Side-chain swaps in a minibinder against a Tumebacillus GRAM domain-containing protein

The target is a GRAM domain-containing protein from Tumebacillus.

Target sequence: MEDVLTSAGEQTLWSGLANRTQNAFRAVSGTLYLTNRKLSFVVHPFDSNVWGQNWSAELHEIKAVDLHPIDLKDLFGGGLRKRLRVEMVDGSVELFVVNHLERVIALLRQQIC

Starting binder sequence: NNLSIDEAMKLAIKSYKEFKKEAKKLRKKGFSTEEIKKYIQKKYLKEAKEKGQSLDILSLYANVLAIVLEVEEEEQ

Structure prediction before any mutation:
């Protein structure tokens, strides 16, 4: 038998509940997934009905990840918590509230380097 | 009435304290983070609709899961 076609398995390395900042006045709830190929935010069904949107990025599209400090300009957008800051190679920025933030940053940095 | 930035900040802080107190209570009863988030979101969305308060809806979405996650992390 010449070969068995297997898709290269996309494997979830970490997942966690997250709030994604949409603007200074809105954040939406979902689950953030880190795989061996991408970082994905899947909005919860309730939040989808109220303007929540999925988001994803291939790992090569991510330039850097950092801690974003408390930011009262985003008061209703999640700014009362320290957030995961995902800087894209195109210059755009995504912000997520996640627990165990330092561990998440370390794990992501391992994957994007 | 339109809310000033100061009034919106006071409302957000009040909502934050209220949601955190309720989340702690539910956490002690053994509910999961997702269960607490859903309960608080449903309760306060219903109240906001009854009062016609769009800022309460935004505050609800901005803070609920983030607050419940904070409560979870503090208990570890």
């Amino acid at each position: 038998m010449e070969d068995v076609l297997t898709s290269a398995g996309e494997q979830t390395l970490w997942s966690g509940l997250a709030n994604r900042t949409q603007n200074a006045f809105r954040a939406v709830s979902g689950t953030l997934y880190l795989t061996n190929r991408k970082l994905s935010f899947v909005v919860h069904p309730f939040d989808s009905n109220v303007w929540g949107q999925n988001w994803s990025a291939e790992l090569h599209e991510i330039k850097a990840v950092d801690l974003h400090p408390i930011d009262l300009k985003d008061l209703f957008g999640g700014g009362l918590r320290k957030r995961l800051r995902v800087e894209m190679v195109d210059g755009s920025v995504e912000l997520f509230v996640v627990n165990h933030l330092e561990r998440v940053i370390a794990l992501l940095r391992q994957q994007i380097c | 009435n339109n809310l000033s930035i100061d009034e919106a900040m006071k409302l957000a802080i009040k909502s934050y304290k209220e949601f955190k107190k309720e989340a702690k209570k539910l956490r002690k009863k053994g509910f999961s983070t997702e269960e607490i988030k859903k309960y608080i979101q449903k309760k306060y969305l219903k109240e906001a609709k009854e009062k016609g308060q769009s800022l309460d809806i935004l505050s609800l979405y901005a803070n609920v899961l983030a607050i419940v996650l904070e409560v979870e992390e503090e208990e570890q």

All structures and binding effects described here are computed predictions, not measurements.

The predicted binding verdict for M9L/L55I is a large improvement. Binder Leu9 keeps methionine's contact with target Leu75, while the binder's loop residue Ile55 reaches target Phe76, which leucine did not steadily touch. The binder also shifts, pairing its Asp56 with target Arg26 and its Ile57 with target Phe46. Better cover for these aromatic rings may explain the gain, though neither swap is isolated. This mutant becomes the parent sequence.

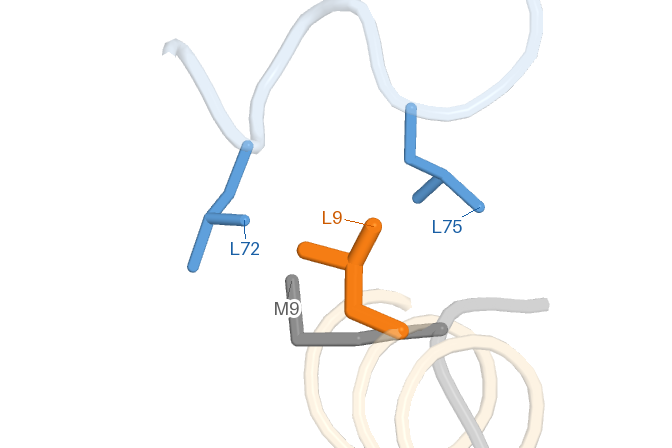
M9L beside target Leu72 and Leu75, with the old side chain gray, the new one orange and target residues blue. Dashes in these pictures mark polar contacts in a single prediction; the text follows the consensus of the predictions, so the two can differ.

The E73R mutant is expected to bind far more weakly than the parent sequence. Binder Glu73, in the third helix, forms a salt bridge with target Arg81 and a hydrogen bond to the backbone of target His100. With arginine there, no reliable binding arrangement emerges, probably because two positive charges now meet.

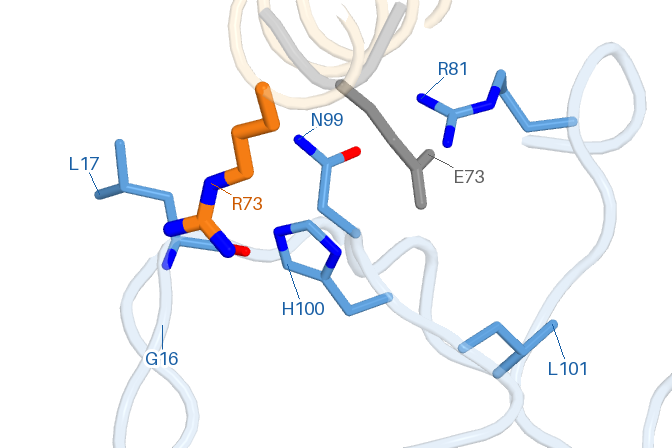
E73R overlaid on the parent's pose, near target Arg81, Asn99 and His100.

The modelled interaction between the target and the Q53L/L58V/N63F mutant benefits. Binder Asn63 only grazed a hydrophobic patch, whereas Phe63 rests against target Phe76 and Leu80, a plausible source of the gain. Binder Val58 keeps target Val28 and trades Phe46 for Arg26, and binder Leu53 makes no lasting contact. All three swaps enter the parent sequence.

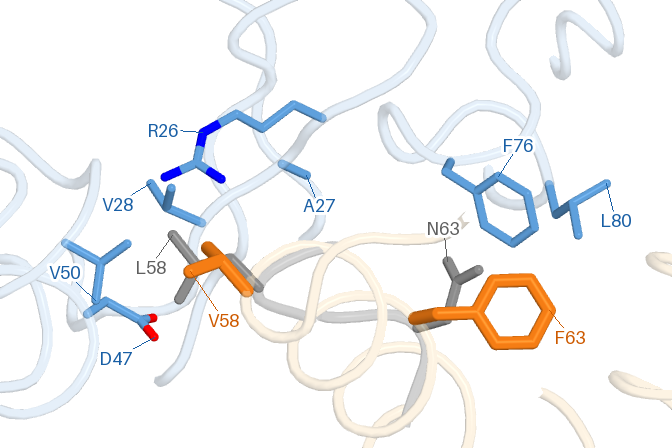
L58V and N63F with target Arg26, Val28, Phe76 and Leu80.

With L9I/Y44F/L69Y, the binder is predicted to hold the target more loosely. Its Ile9 loses target Leu72, its Phe44 loses a marginal touch on target Phe76, and its Tyr69 stops packing against target Asn99 while keeping the backbone hydrogen bond. The new shapes may simply fit less closely.

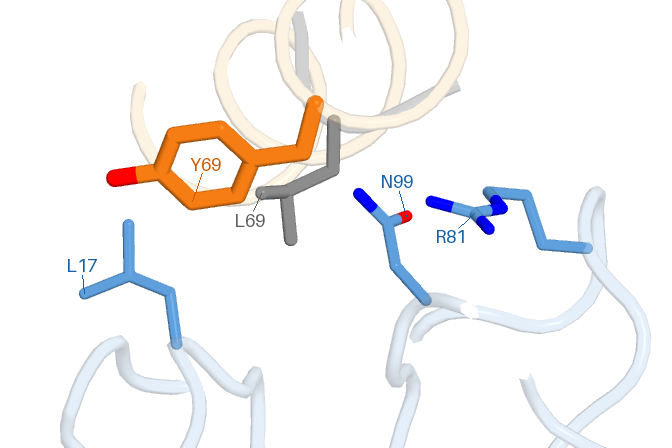
L69Y with target Leu17, Arg81 and Asn99.

In terms of predicted binding, V58Y/L65H/E73Q is a long step backward from the parent sequence. The mutant cannot be placed on the target with confidence. Glutamine lacks the charge that paired with target Arg81, and the other swaps may disturb packing against target Val28 and Leu17.

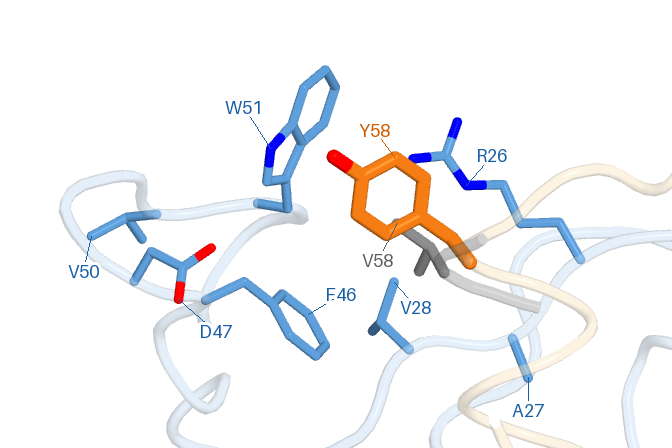
V58Y with target Arg26, Val28, Phe46 and Trp51.

For S59N/A62Y/F63L, the computed verdict is much worse binding. Binder Tyr62 adds hydrogen bonds to the target backbone at Leu75 and Gly78, but binder Asn59 loses serine's bond to target Ala27, and binder Leu63 no longer reaches target Leu80. The bulky tyrosine may unseat the helix, so extra contacts need not mean a better fit.

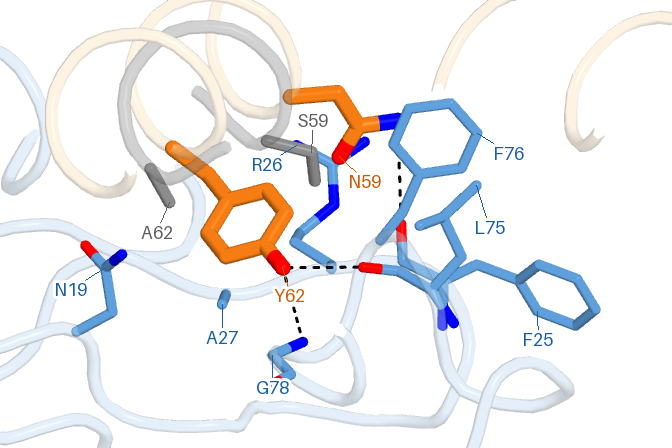
A62Y and S59N with target Asn19, Phe25, Ala27, Leu75 and Gly78.

The I55Y/E73T mutant is expected to bind much more weakly than the parent sequence. It finds no dependable pose. Threonine cannot replace the salt bridge to target Arg81, and tyrosine may fit poorly where isoleucine met target Phe76.

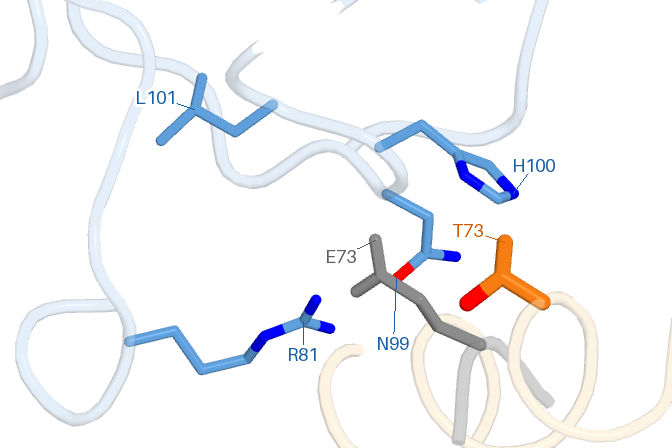
E73T with target Arg81, Asn99 and His100.

The predicted interaction between the target and the Y16F/S59A/F63K mutant suffers badly. Its placement is uncertain, so only the old contacts offer clues. Alanine lacks the hydroxyl with which binder Ser59 bonded to the target backbone at Phe25 and Ala27, and lysine brings charge to a position that faced the nonpolar target Phe76 and Leu80.

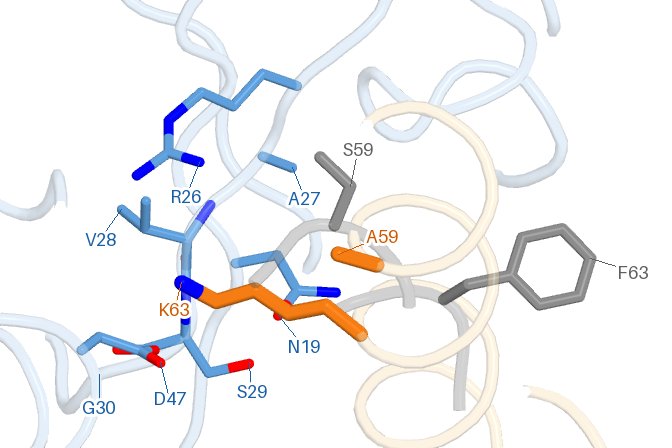
F63K and S59A overlaid on the parent's pose, with target Asn19, Arg26, Ala27 and Val28.

As for L45A/A66M, the binder is modelled to grip far more loosely. Its position 45 has no steady contact before or after. Binder Ala66 made a backbone hydrogen bond to target Arg81, whereas Met66 instead presses against target Gly78, Leu80 and Arg81. Binder Ala62 also stops packing against target Asn19, suggesting that methionine props the helix away.

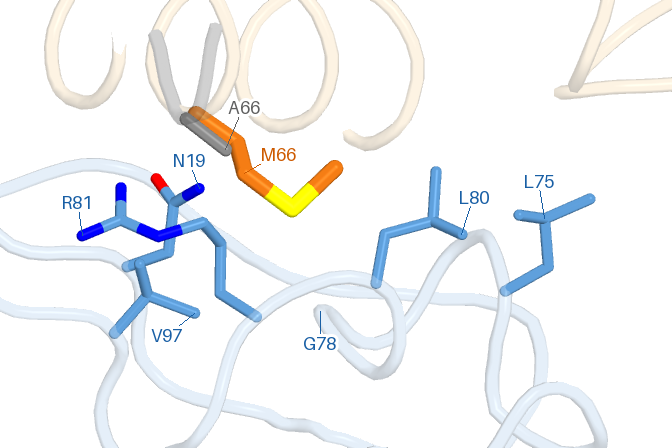
A66M with target Asn19, Gly78, Leu80 and Arg81.

For computed binding, Y16K/I55V/A66M is a step back from the parent sequence. Binder Lys16 loses target Leu80, binder Val55 loses target Phe76, and the methionine repeats its contacts. Thinner hydrophobic packing is a likely cost, though the contacts do not explain why this mutant suffers less than the previous one.

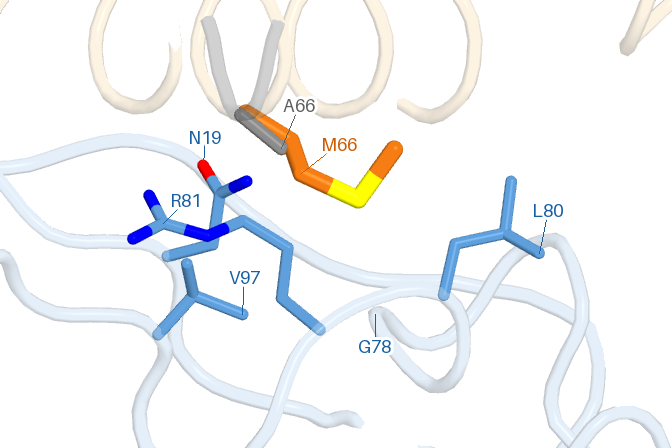
A66M among target Gly78, Leu80, Arg81 and Val97.

The verdict on A8Q is improved predicted binding. In the first helix, binder Ala8 only brushed target Leu75, and Gln8 just brushes Leu75 and Phe76. The benefit may be indirect, since binder Ala12 now meets target Phe76 and binder Val58 meets target Phe46. The swap joins the parent sequence.

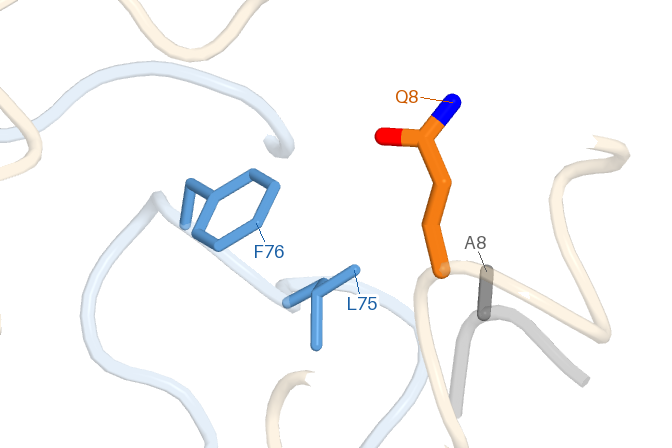
A8Q beside target Leu75 and Phe76.

The I55L/Y61R/F63N mutant is predicted to show far weaker binding than the parent sequence. Binder Leu55 still touches target Phe76, and binder Arg61 gains a salt bridge with target Asp47. Binder Asn63, however, gives up the ring's packing against target Phe76 and Leu80, a loss the new charge pair apparently cannot repay.

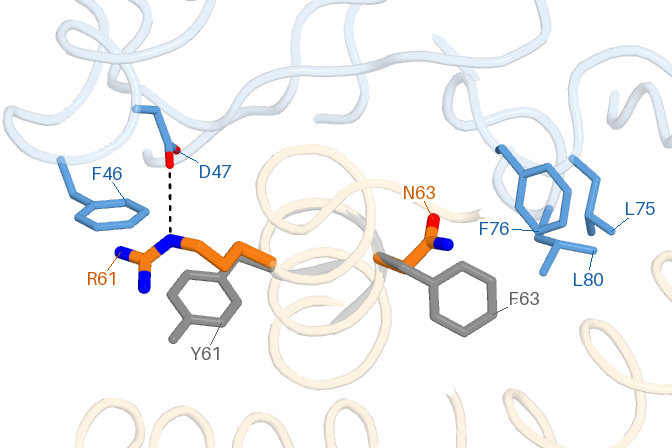
F63N and Y61R with target Phe46, Asp47, Phe76 and Leu80.

The computed interaction between the target and the I55T/A66G/E72R mutant suffers greatly. Binder Thr55 loses target Phe76, binder Gly66 loses the backbone bond to target Arg81, and binder position 72 stays peripheral. A more polar loop residue and a helix loosened by glycine could both contribute.

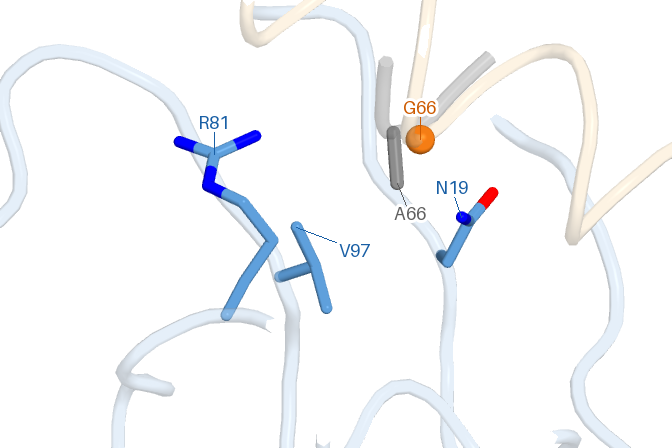
A66G with target Asn19, Arg81 and Val97.

With Y16F/V58E/F63W, the binder is expected to hold on much more loosely. Its Glu58 bonds to the target backbone at Trp51 and Gly52 but leaves target Arg26 and Phe46. Binder Trp63 adds target Leu75, while target Arg81 loses both its packing with binder position 16 and its bond with binder Ala66. Charge among nonpolar groups, or an oversized ring, may be responsible.

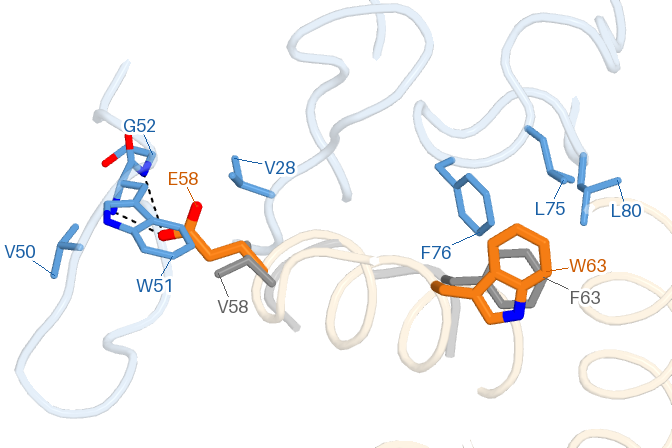
V58E and F63W with target Val28, Trp51, Gly52, Leu75 and Phe76.

In terms of modelled binding, I40L/S54N is a step backward. Neither binder position steadily touches the target before or after. Binder Tyr16 loses target Arg81 as binder Glu72 gains a hydrogen bond to target Asn99, which leaves no clear explanation.

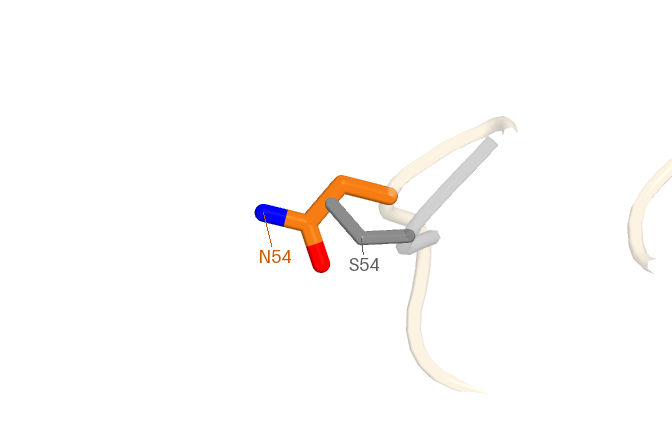
S54N, with no target residue close enough to be drawn.

The predicted verdict for I57A/V58P/E72D is roughly steady binding. Binder Ala57 loses target Phe46, binder Pro58 retains only target Trp51, and binder Asp72 skims target Asn99 as glutamate did. Proline may suit the start of the third helix well enough to offset the lost packing. The parent sequence is kept.

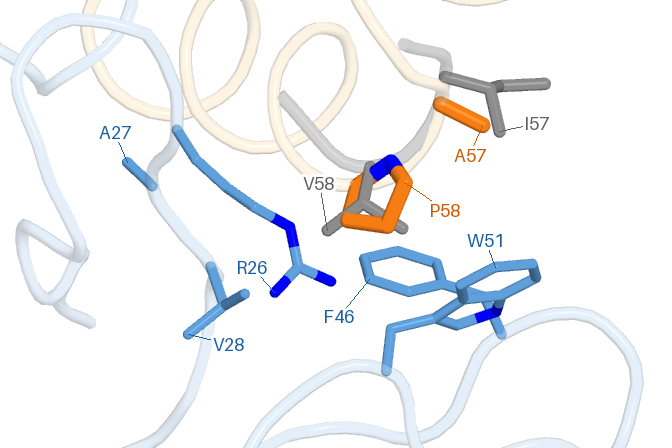
V58P and I57A with target Arg26, Val28, Phe46 and Trp51.

The V58F/S59W/E73N mutant is expected to bind far more weakly than the parent sequence. Binder Phe58 loses target Phe46, and binder Trp59 exchanges serine's hydrogen bonds for contact with target Phe76, which binder Ile55 now misses. Binder Asn73 loses target Arg81 and His100. Removing both polar anchors probably outweighs any new aromatic packing.

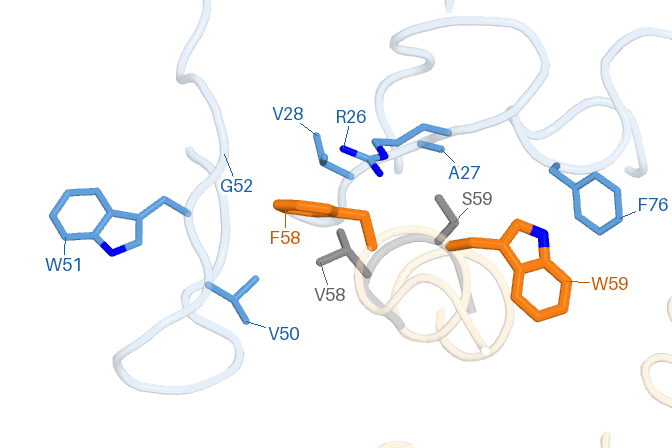
V58F and S59W with target Arg26, Val28, Trp51 and Phe76.

The best design overall carries A8Q/M9L/Q53L/L55I/L58V/N63F. Its interface is confidently modelled, and its predicted binding is far better than that of the start.

Final binder sequence: NNLSIDEQLKLAIKSYKEFKKEAKKLRKKGFSTEEIKKYIQKKYLKEAKEKGLSIDIVSLYAFVLAIVLEVEEEEQ

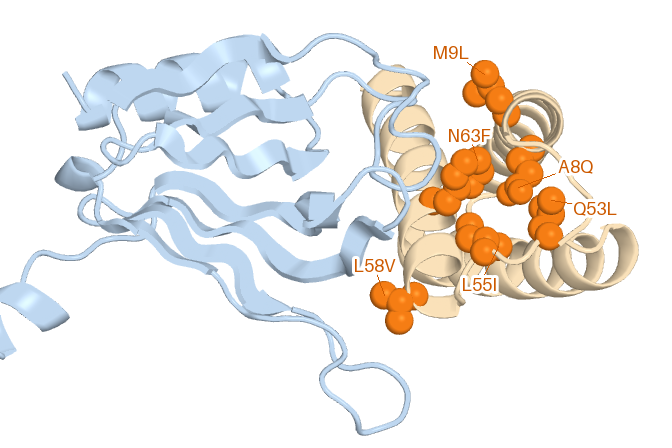
The whole final complex, with the target pale blue, the binder pale orange and side chains that differ from the start as orange spheres.

The predictions favor a binder that covers the target's Leu72, Leu75, Phe76 and Leu80 with well-fitted hydrophobic groups, here supplied by binder Leu9, Ala12, Ile13, Tyr16, Ile55 and Phe63, with Gln8 helping at the edge. They also favor two polar anchors on the binder: Glu73 opposite target Arg81 and His100, and a small Ser59 against the target backbone. Between these, alanines at binder positions 62 and 66 appear to let the helix sit close, while positions 57 and 58 tolerate some loss of packing.

The predictions most clearly disfavor reversing the charge at binder position 73. They also argue against neutralizing it, replacing binder Ile55 or Phe63, adding bulk at 59, 62 or 66, and placing glycine at 66, although these lessons rest on combined swaps. New contacts seem to be a poor trade when they cost the existing anchors or the close fit around target Phe76.